Nanobody design against a DUF6156 family protein

The target, a DUF6156 family protein from Methylovulum: MNDKPLMNDTTARYFLSYSSVKLPLKLVNEITEADLNYRNFYYRGYYDAAGQLLHCQKIVYNEEASEHHYRYDENGMLVWAQISEDDEVREIDL

The starting nanobody: DVQLQASGGGSVQAGGSLRLSCVASQNISDFVSMGWYRQVPGSQRERVALIFDDAAIYAGSVEGRFTISRDNAKNSIYLQMNNLKPEDSAVYYCRAINRGIYWGQGTQVTVSS

The two are predicted to dock like this:
Amino acid sequence: MNDKPLMNDTTARYFLSYSSVKLPLKLVNEITEADLNYRNFYYRGYYDAAGQLLHCQKIVYNEEASEHHYRYDENGMLVWAQISEDDEVREIDL
Amino acid sequence: DVQLQASGGGSVQAGGSLRLSCVASQNISDFVSMGWYRQVPGSQRERVALIFDDAAIYAGSVEGRFTISRDNAKNSIYLQMNNLKPEDSAVYYCRAINRGIYWGQGTQVTVSS
């Protein structure tokens, strides 16, 4: 079997909001994992080694309300996004 | 028209291991992401692990103990679950996303103390 677990040293980061009207979302107002004990609404983001947002979730009352997946070209420009919300999936080619 | 078949559940004592398998009815390279969720009766489903492109992403509660992997030749993803705890007892579901969201039938994991 040549398929190994994929390795990406991606640590979850937590945020209260986002500030952009374009994709990818710009997550802002970062909080610590300890602060989650007092929050029912937050964003959980995962960044690649280059610091680009790879994946994020909006969490509402411990439920995933939406999730985003992003792909970038070699120059760091967003070229693809997928948004899942309420069992609906949208793909955006850029 | 996508079918996912999850298997490999069972009963095990705490500290034991299990390996879950999920076989897709079409080529798994066609999916944007595939992953594992689990659910305890009366609770919401929670994500356990996800593969998206070259990234494997884990819930904090299973990090270091569980490993997600895929085998494109067998059209399958796996969840290797080591050092199992009673808290890991749940029905485990695989999920795949392409232009839609698809769920497999669950497989029960029961970890006794």

Both chains are numbered sequentially, without an antibody numbering scheme. All structures and binding outcomes described here are computed, not measured.

The site lies mainly on the target's strands. The binder's F52, in CDR2, rests against target H69, Y70, R71 and W80, while nearby residues meet target L6 in the N-terminal loop. CDR3 covers target V89, and the binder's R47 and R95 form salt bridges with target E67.

Trial 1 makes three changes in CDR2: L50M, F52V and A56W. L50 lies against target H55, F52 against the patch around target W80, and A56 against target L6. The variant is far inferior by the score, with no reliable binding pose. Valine may leave the aromatic patch uncovered, or tryptophan may crowd L6.

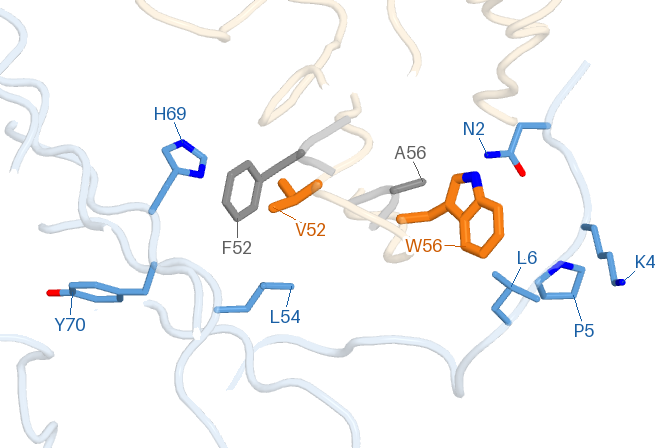
A56W and F52V near target L6, H69 and Y70, with old side chains gray, new ones orange and target residues blue. In every panel, a dashed line is a polar contact in that particular model; the discussion ignores those that don't recur across predictions.

Trial 2 returns to the start with V32I, A55S and A56I. V32, in CDR1, contacts target W80 and Q82, while A55 grazes target L6 and A56 rests on it. By the score the result is far inferior, and its placement is uncertain. Either isoleucine may be too bulky for its space.

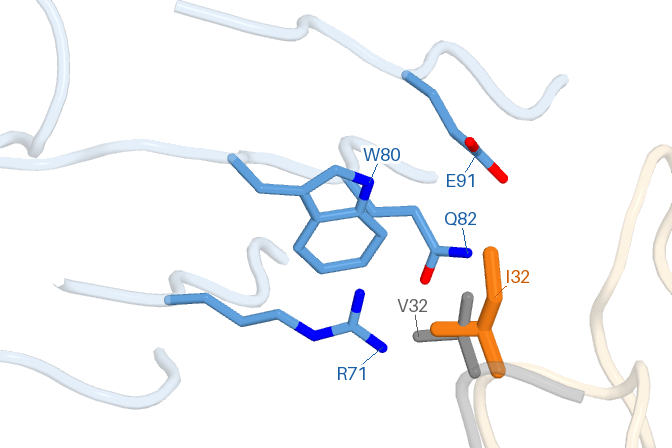
V32I beside target W80 and Q82.

Trial 3 combines A55D, I57M and R99I. I57 sits on target Y46 and H55, whereas A55 only brushes target L6 and R99, in CDR3, target V89. This design is far inferior by the score and finds no dependable pose. A charge beside leucine could be costly, as could trading isoleucine for flexible methionine.

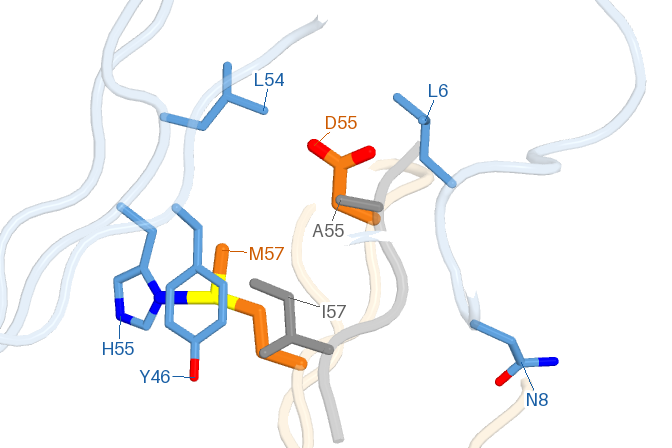
I57M and A55D near target L6, Y46 and H55.

Trial 4 introduces D54N, A55V and A56T. All three positions face target L6, with D54 also skimming M7, but only A56 makes firm contact. The variant is superior by the score and becomes the best design so far.

N54 now rests against target K4, and both N54 and T56 form backbone-to-backbone hydrogen bonds with target M7. T56 also bonds to that backbone through its hydroxyl while staying against L6. Pairing with the target's loop probably outweighs the loss of a hydrogen bond from the binder's N98 to target Q82, though no single change can take the credit.

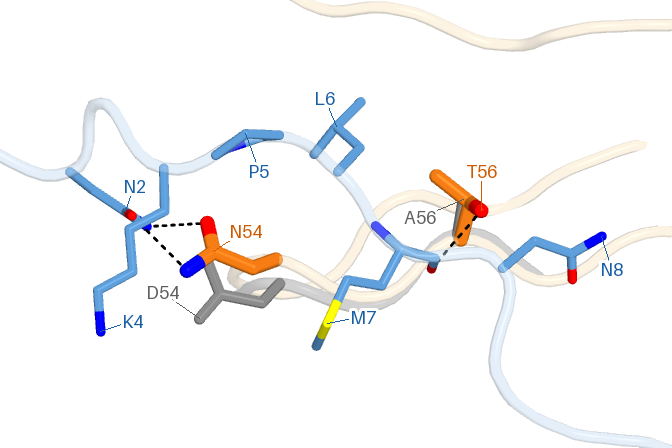
A56T and D54N along target K4, L6 and M7.

Trial 5 applies V55A, I97L and G100A to this new design. V55 lightly touches target M7 and L54; I97 sits on target V89, which G100 grazes. The score rates it inferior. L97 adds contact with target Q82, but the binder's V32 and S33 leave target H69, and its Y37 loses a hydrogen bond to target E64. A small shift across the site may cost more than it gains.

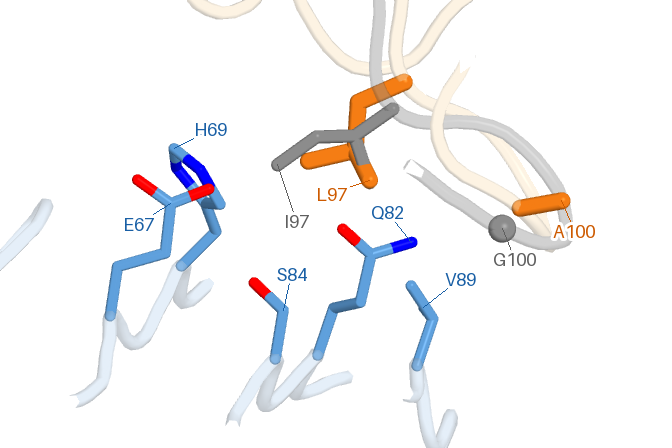
I97L and G100A near target Q82 and V89.

Trial 6 tests F52I, R99I and I101W. F52 covers target H69, R71 and W80, R99 skims target V89, and I101 lies on target D87 and V89. The outcome is far inferior by the score, without a credible pose. Both the missing ring at 52 and the added bulk at 101 are plausible causes.

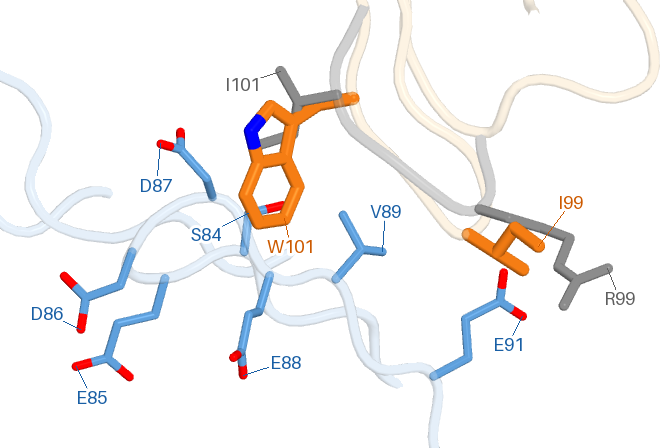
I101W and R99I near target D87 and V89, with the variant laid onto the earlier design's pose.

In trial 7 the changes are V32A, F52Y and V55L. V32 and F52 share target H69 and W80, while V55 brushes target M7 and L54. The variant proves far inferior by the score and cannot be placed reliably. Tyrosine keeps the ring, but its hydroxyl may not fit, and alanine may leave a gap.

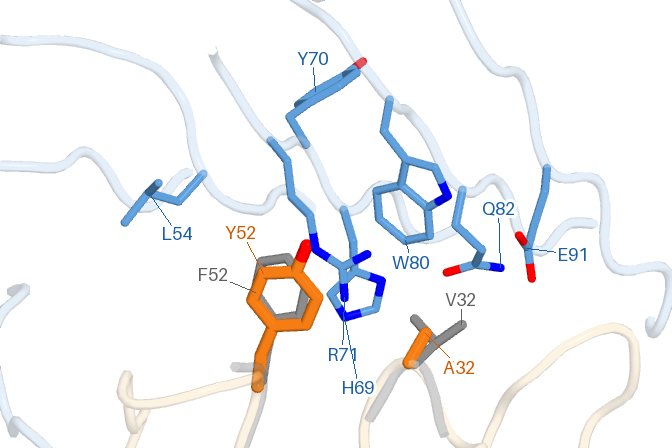
F52Y and V32A near target H69 and W80, overlaid on the earlier design's pose.

Trial 8 brings together S33E, F52A and N98Y. S33 and F52 both contact target H69, and N98 is at the fringe of target V89 and E91. By the score it is far inferior, with no settled pose. Alanine removes a broad packing surface, and glutamate may bring negative charge too near target E67.

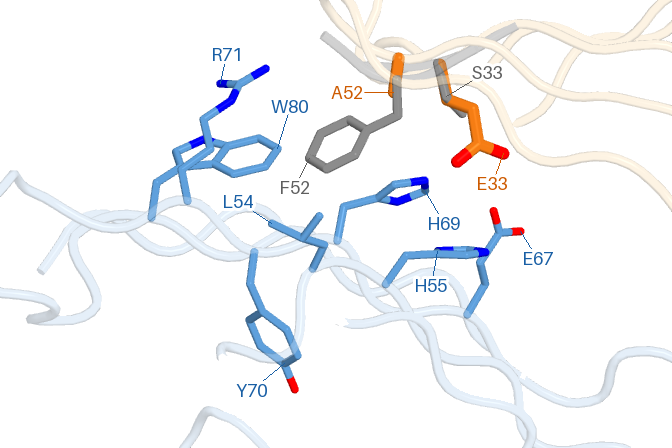
F52A and S33E near target E67 and H69, overlaid on the earlier design's pose.

Trial 9 makes T56S, I97H and G100D. T56 holds target L6 and M7, while I97 and, more faintly, G100 touch target V89. The score marks the variant as far inferior, and no convincing pose emerges. Polar and charged groups probably make poor partners for that valine.

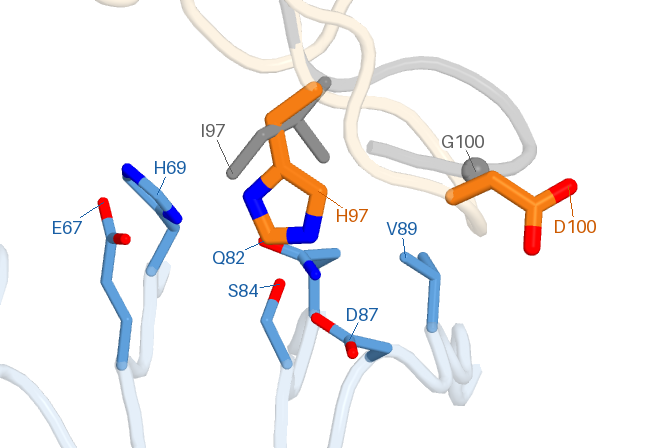
I97H and G100D around target V89, overlaid on the earlier design's pose.

Trial 10 joins S33H and N54D with T56S. S33 meets target H69, and N54 and T56 pair with target M7. This too is far inferior by the score, with an uncertain pose. Serine keeps threonine's hydroxyl but lacks its methyl group, which may matter beside target L6; histidine could also crowd H69.

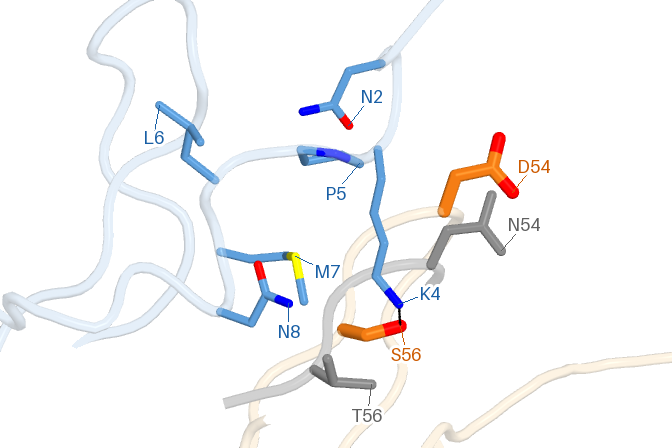
T56S and N54D beside target K4, L6 and M7.

Trial 11 introduces S29L, R99K and G100A. S29, in CDR1, has no lasting contact with the target, and the other two only graze target V89. The result is superior by the score and takes over as the best design so far.

L29 lies against target M1 and D3 and forms a backbone hydrogen bond with M1. The binder's I28 and M34 also close around M1, and its F31 bonds to the M1 backbone. Some contacts go, including the binder's Y37 with target E64. Since K99 and A100 remain peripheral, a hydrophobic cradle for the target's first residue is the likeliest explanation, although S29L is not tested alone.

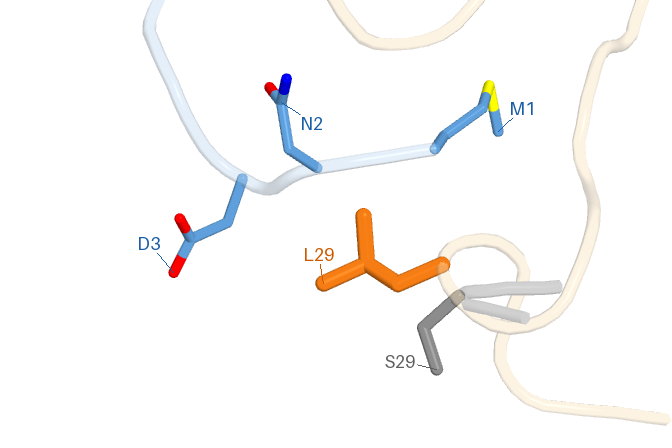
S29L beside target M1, N2 and D3.

Trial 12 restores three starting residues in this design through L29S, N54D and T56A. L29 holds target M1 and D3, N54 contacts target N2, K4, P5 and M7, and T56 engages target L6 and M7. The variant is inferior by the score. D54 gains a salt bridge with K4, and both backbone pairings with M7 survive. However, the M1 cradle disappears along with the side-chain hydrogen bonds to P5 and M7, and the salt bridge apparently cannot compensate.

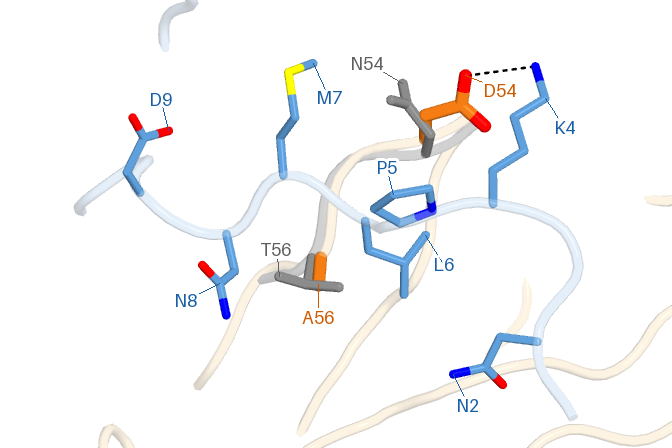
N54D and T56A near target K4, P5 and M7.

Trial 13 tries L29Q, N54M and I97L, at positions touching target M1, the loop from N2 to M7, and V89 respectively. By the score it is far inferior. M54 packs against target P5 and L6 but loses the hydrogen bond to P5, and L97 again reaches target Q82. Like serine, Q29 makes no lasting contact, and the cradle is lost, suggesting that position 29 needs a nonpolar side chain.

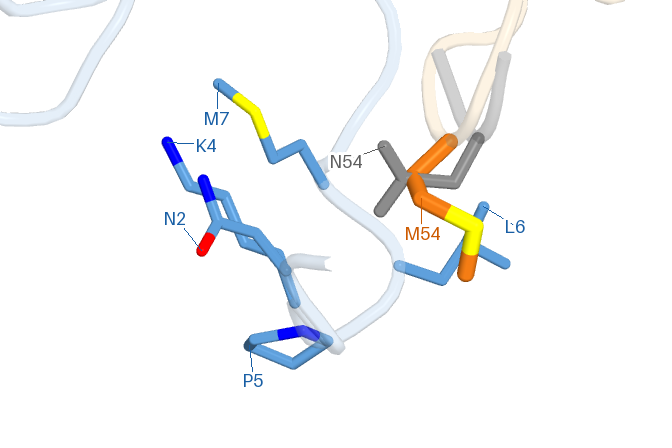
N54M beside target P5, L6 and M7.

Trial 14 consists of F31Y, L50E and K99G. F31 bonds to target M1 through its backbone, L50 rests on target H55, and K99 skims target V89 and E91. The score finds it far inferior. Y31 keeps its bond, and G99 gains one to target E91. E50 bonds to target H69 but sits close to the like charge of target E67, whose salt bridge with the binder's R47 is lost. Repulsion is the probable cause.

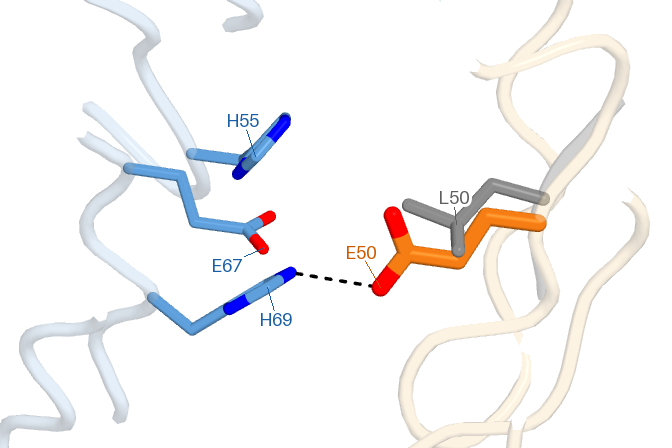
L50E among target H55, E67 and H69.

Trial 15 makes S33G, I97T and N98D. S33 brushes target M1 and H69, I97 covers target V89, and the N98 backbone now bonds to target Q82. The design is far inferior by the score and lacks a reliable pose. Threonine may cover valine poorly, and aspartate adds charge near an already acidic surface.

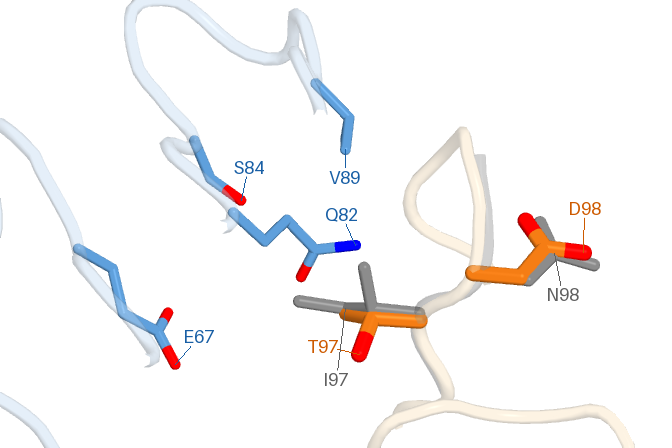
I97T and N98D near target Q82 and V89, overlaid on the earlier design's pose.

Trial 16 combines F31W, F52S and I97V. F31 pairs with target M1, F52 contacts target H69, Y70 and W80, and I97 meets target V89. It comes out far inferior by the score, with no trustworthy placement. Shrinking two packing residues at once may leave too little nonpolar contact.

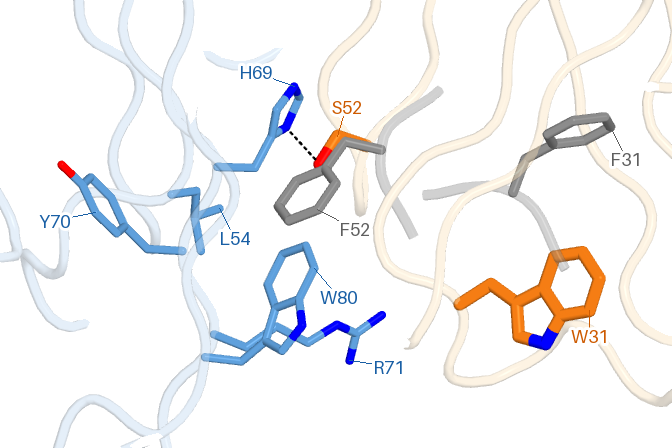
F52S and F31W, with target H69, Y70 and W80.

Trial 17 tests S33A, F52H and I97Y. S33 and F52 lie by target H69, and I97 on target V89. By the score the variant is far inferior, and its pose is unresolved. Histidine is a more polar ring than phenylalanine, and tyrosine may be too large at 97.

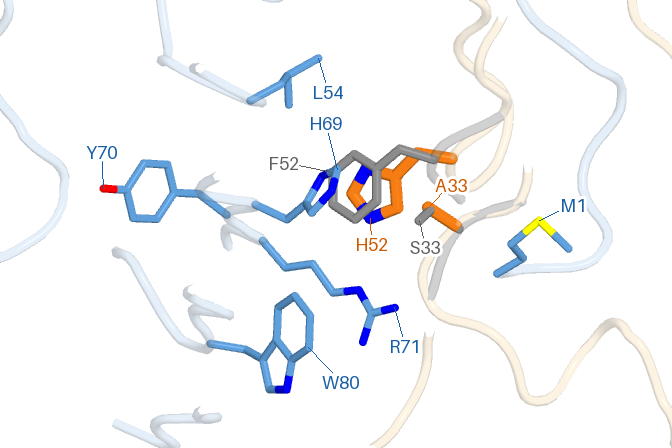
F52H and S33A near target M1, H69 and W80, overlaid on the earlier design's pose.

Trial 18 applies F31T, F52L and T56S, where the old residues contact target M1, the W80 patch, and L6 and M7 respectively. The result is far inferior by the score, again without a dependable pose. Leucine is nonpolar but lacks a flat ring, though the other two changes could equally be responsible.

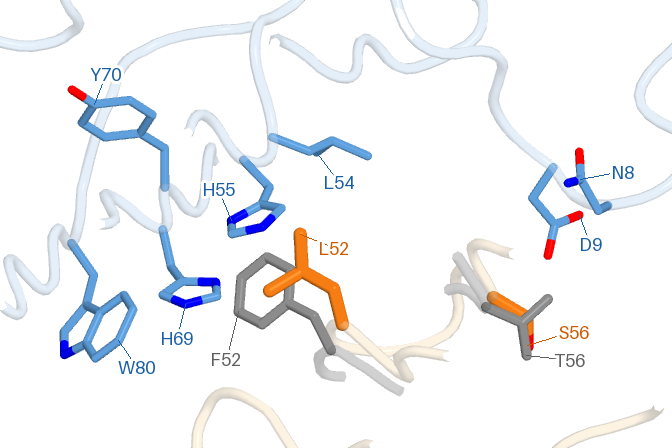
T56S and F52L near target N8, H69 and W80.

The best design overall comes from trial 11 and carries S29L, D54N, A55V, A56T, R99K and G100A. It is far superior to the start by the score, and its interface is predicted with confidence.

Its sequence: DVQLQASGGGSVQAGGSLRLSCVASQNILDFVSMGWYRQVPGSQRERVALIFDNVTIYAGSVEGRFTISRDNAKNSIYLQMNNLKPEDSAVYYCRAINKAIYWGQGTQVTVSS

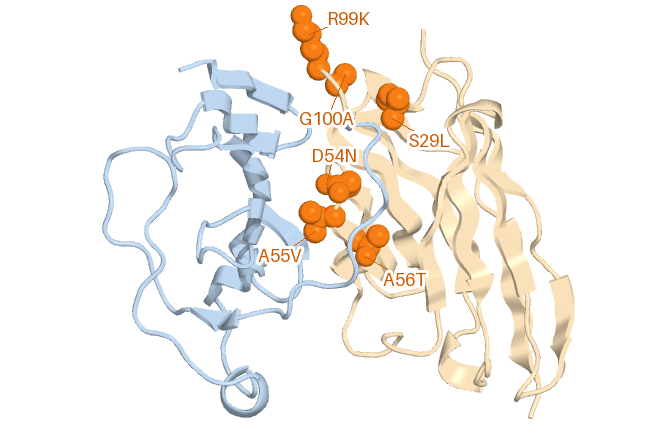
The final complex, with the target pale blue, the binder pale orange and side chains that differ from the start as orange spheres.

The predictions favor a binder that holds the target's N-terminal loop as well as its strands. On the loop, they favor leucine at binder position 29 to cradle target M1, with asparagine at 54 and threonine at 56 to hydrogen-bond to the target's backbone. On the strands, they favor phenylalanine at 52 against target H69, Y70 and W80, and compact nonpolar residues at 32, 50, 57, 97 and 101. The binder's R47 and R95 suit target E67, and its D53 suits target R71.

The predictions disfavor polar residues at 29 and 97, serine at 56, and an acid at 50 beside target E67. Every variant that replaces F52 loses its pose. Because each trial changes three residues together, these preferences remain inferences about individual positions.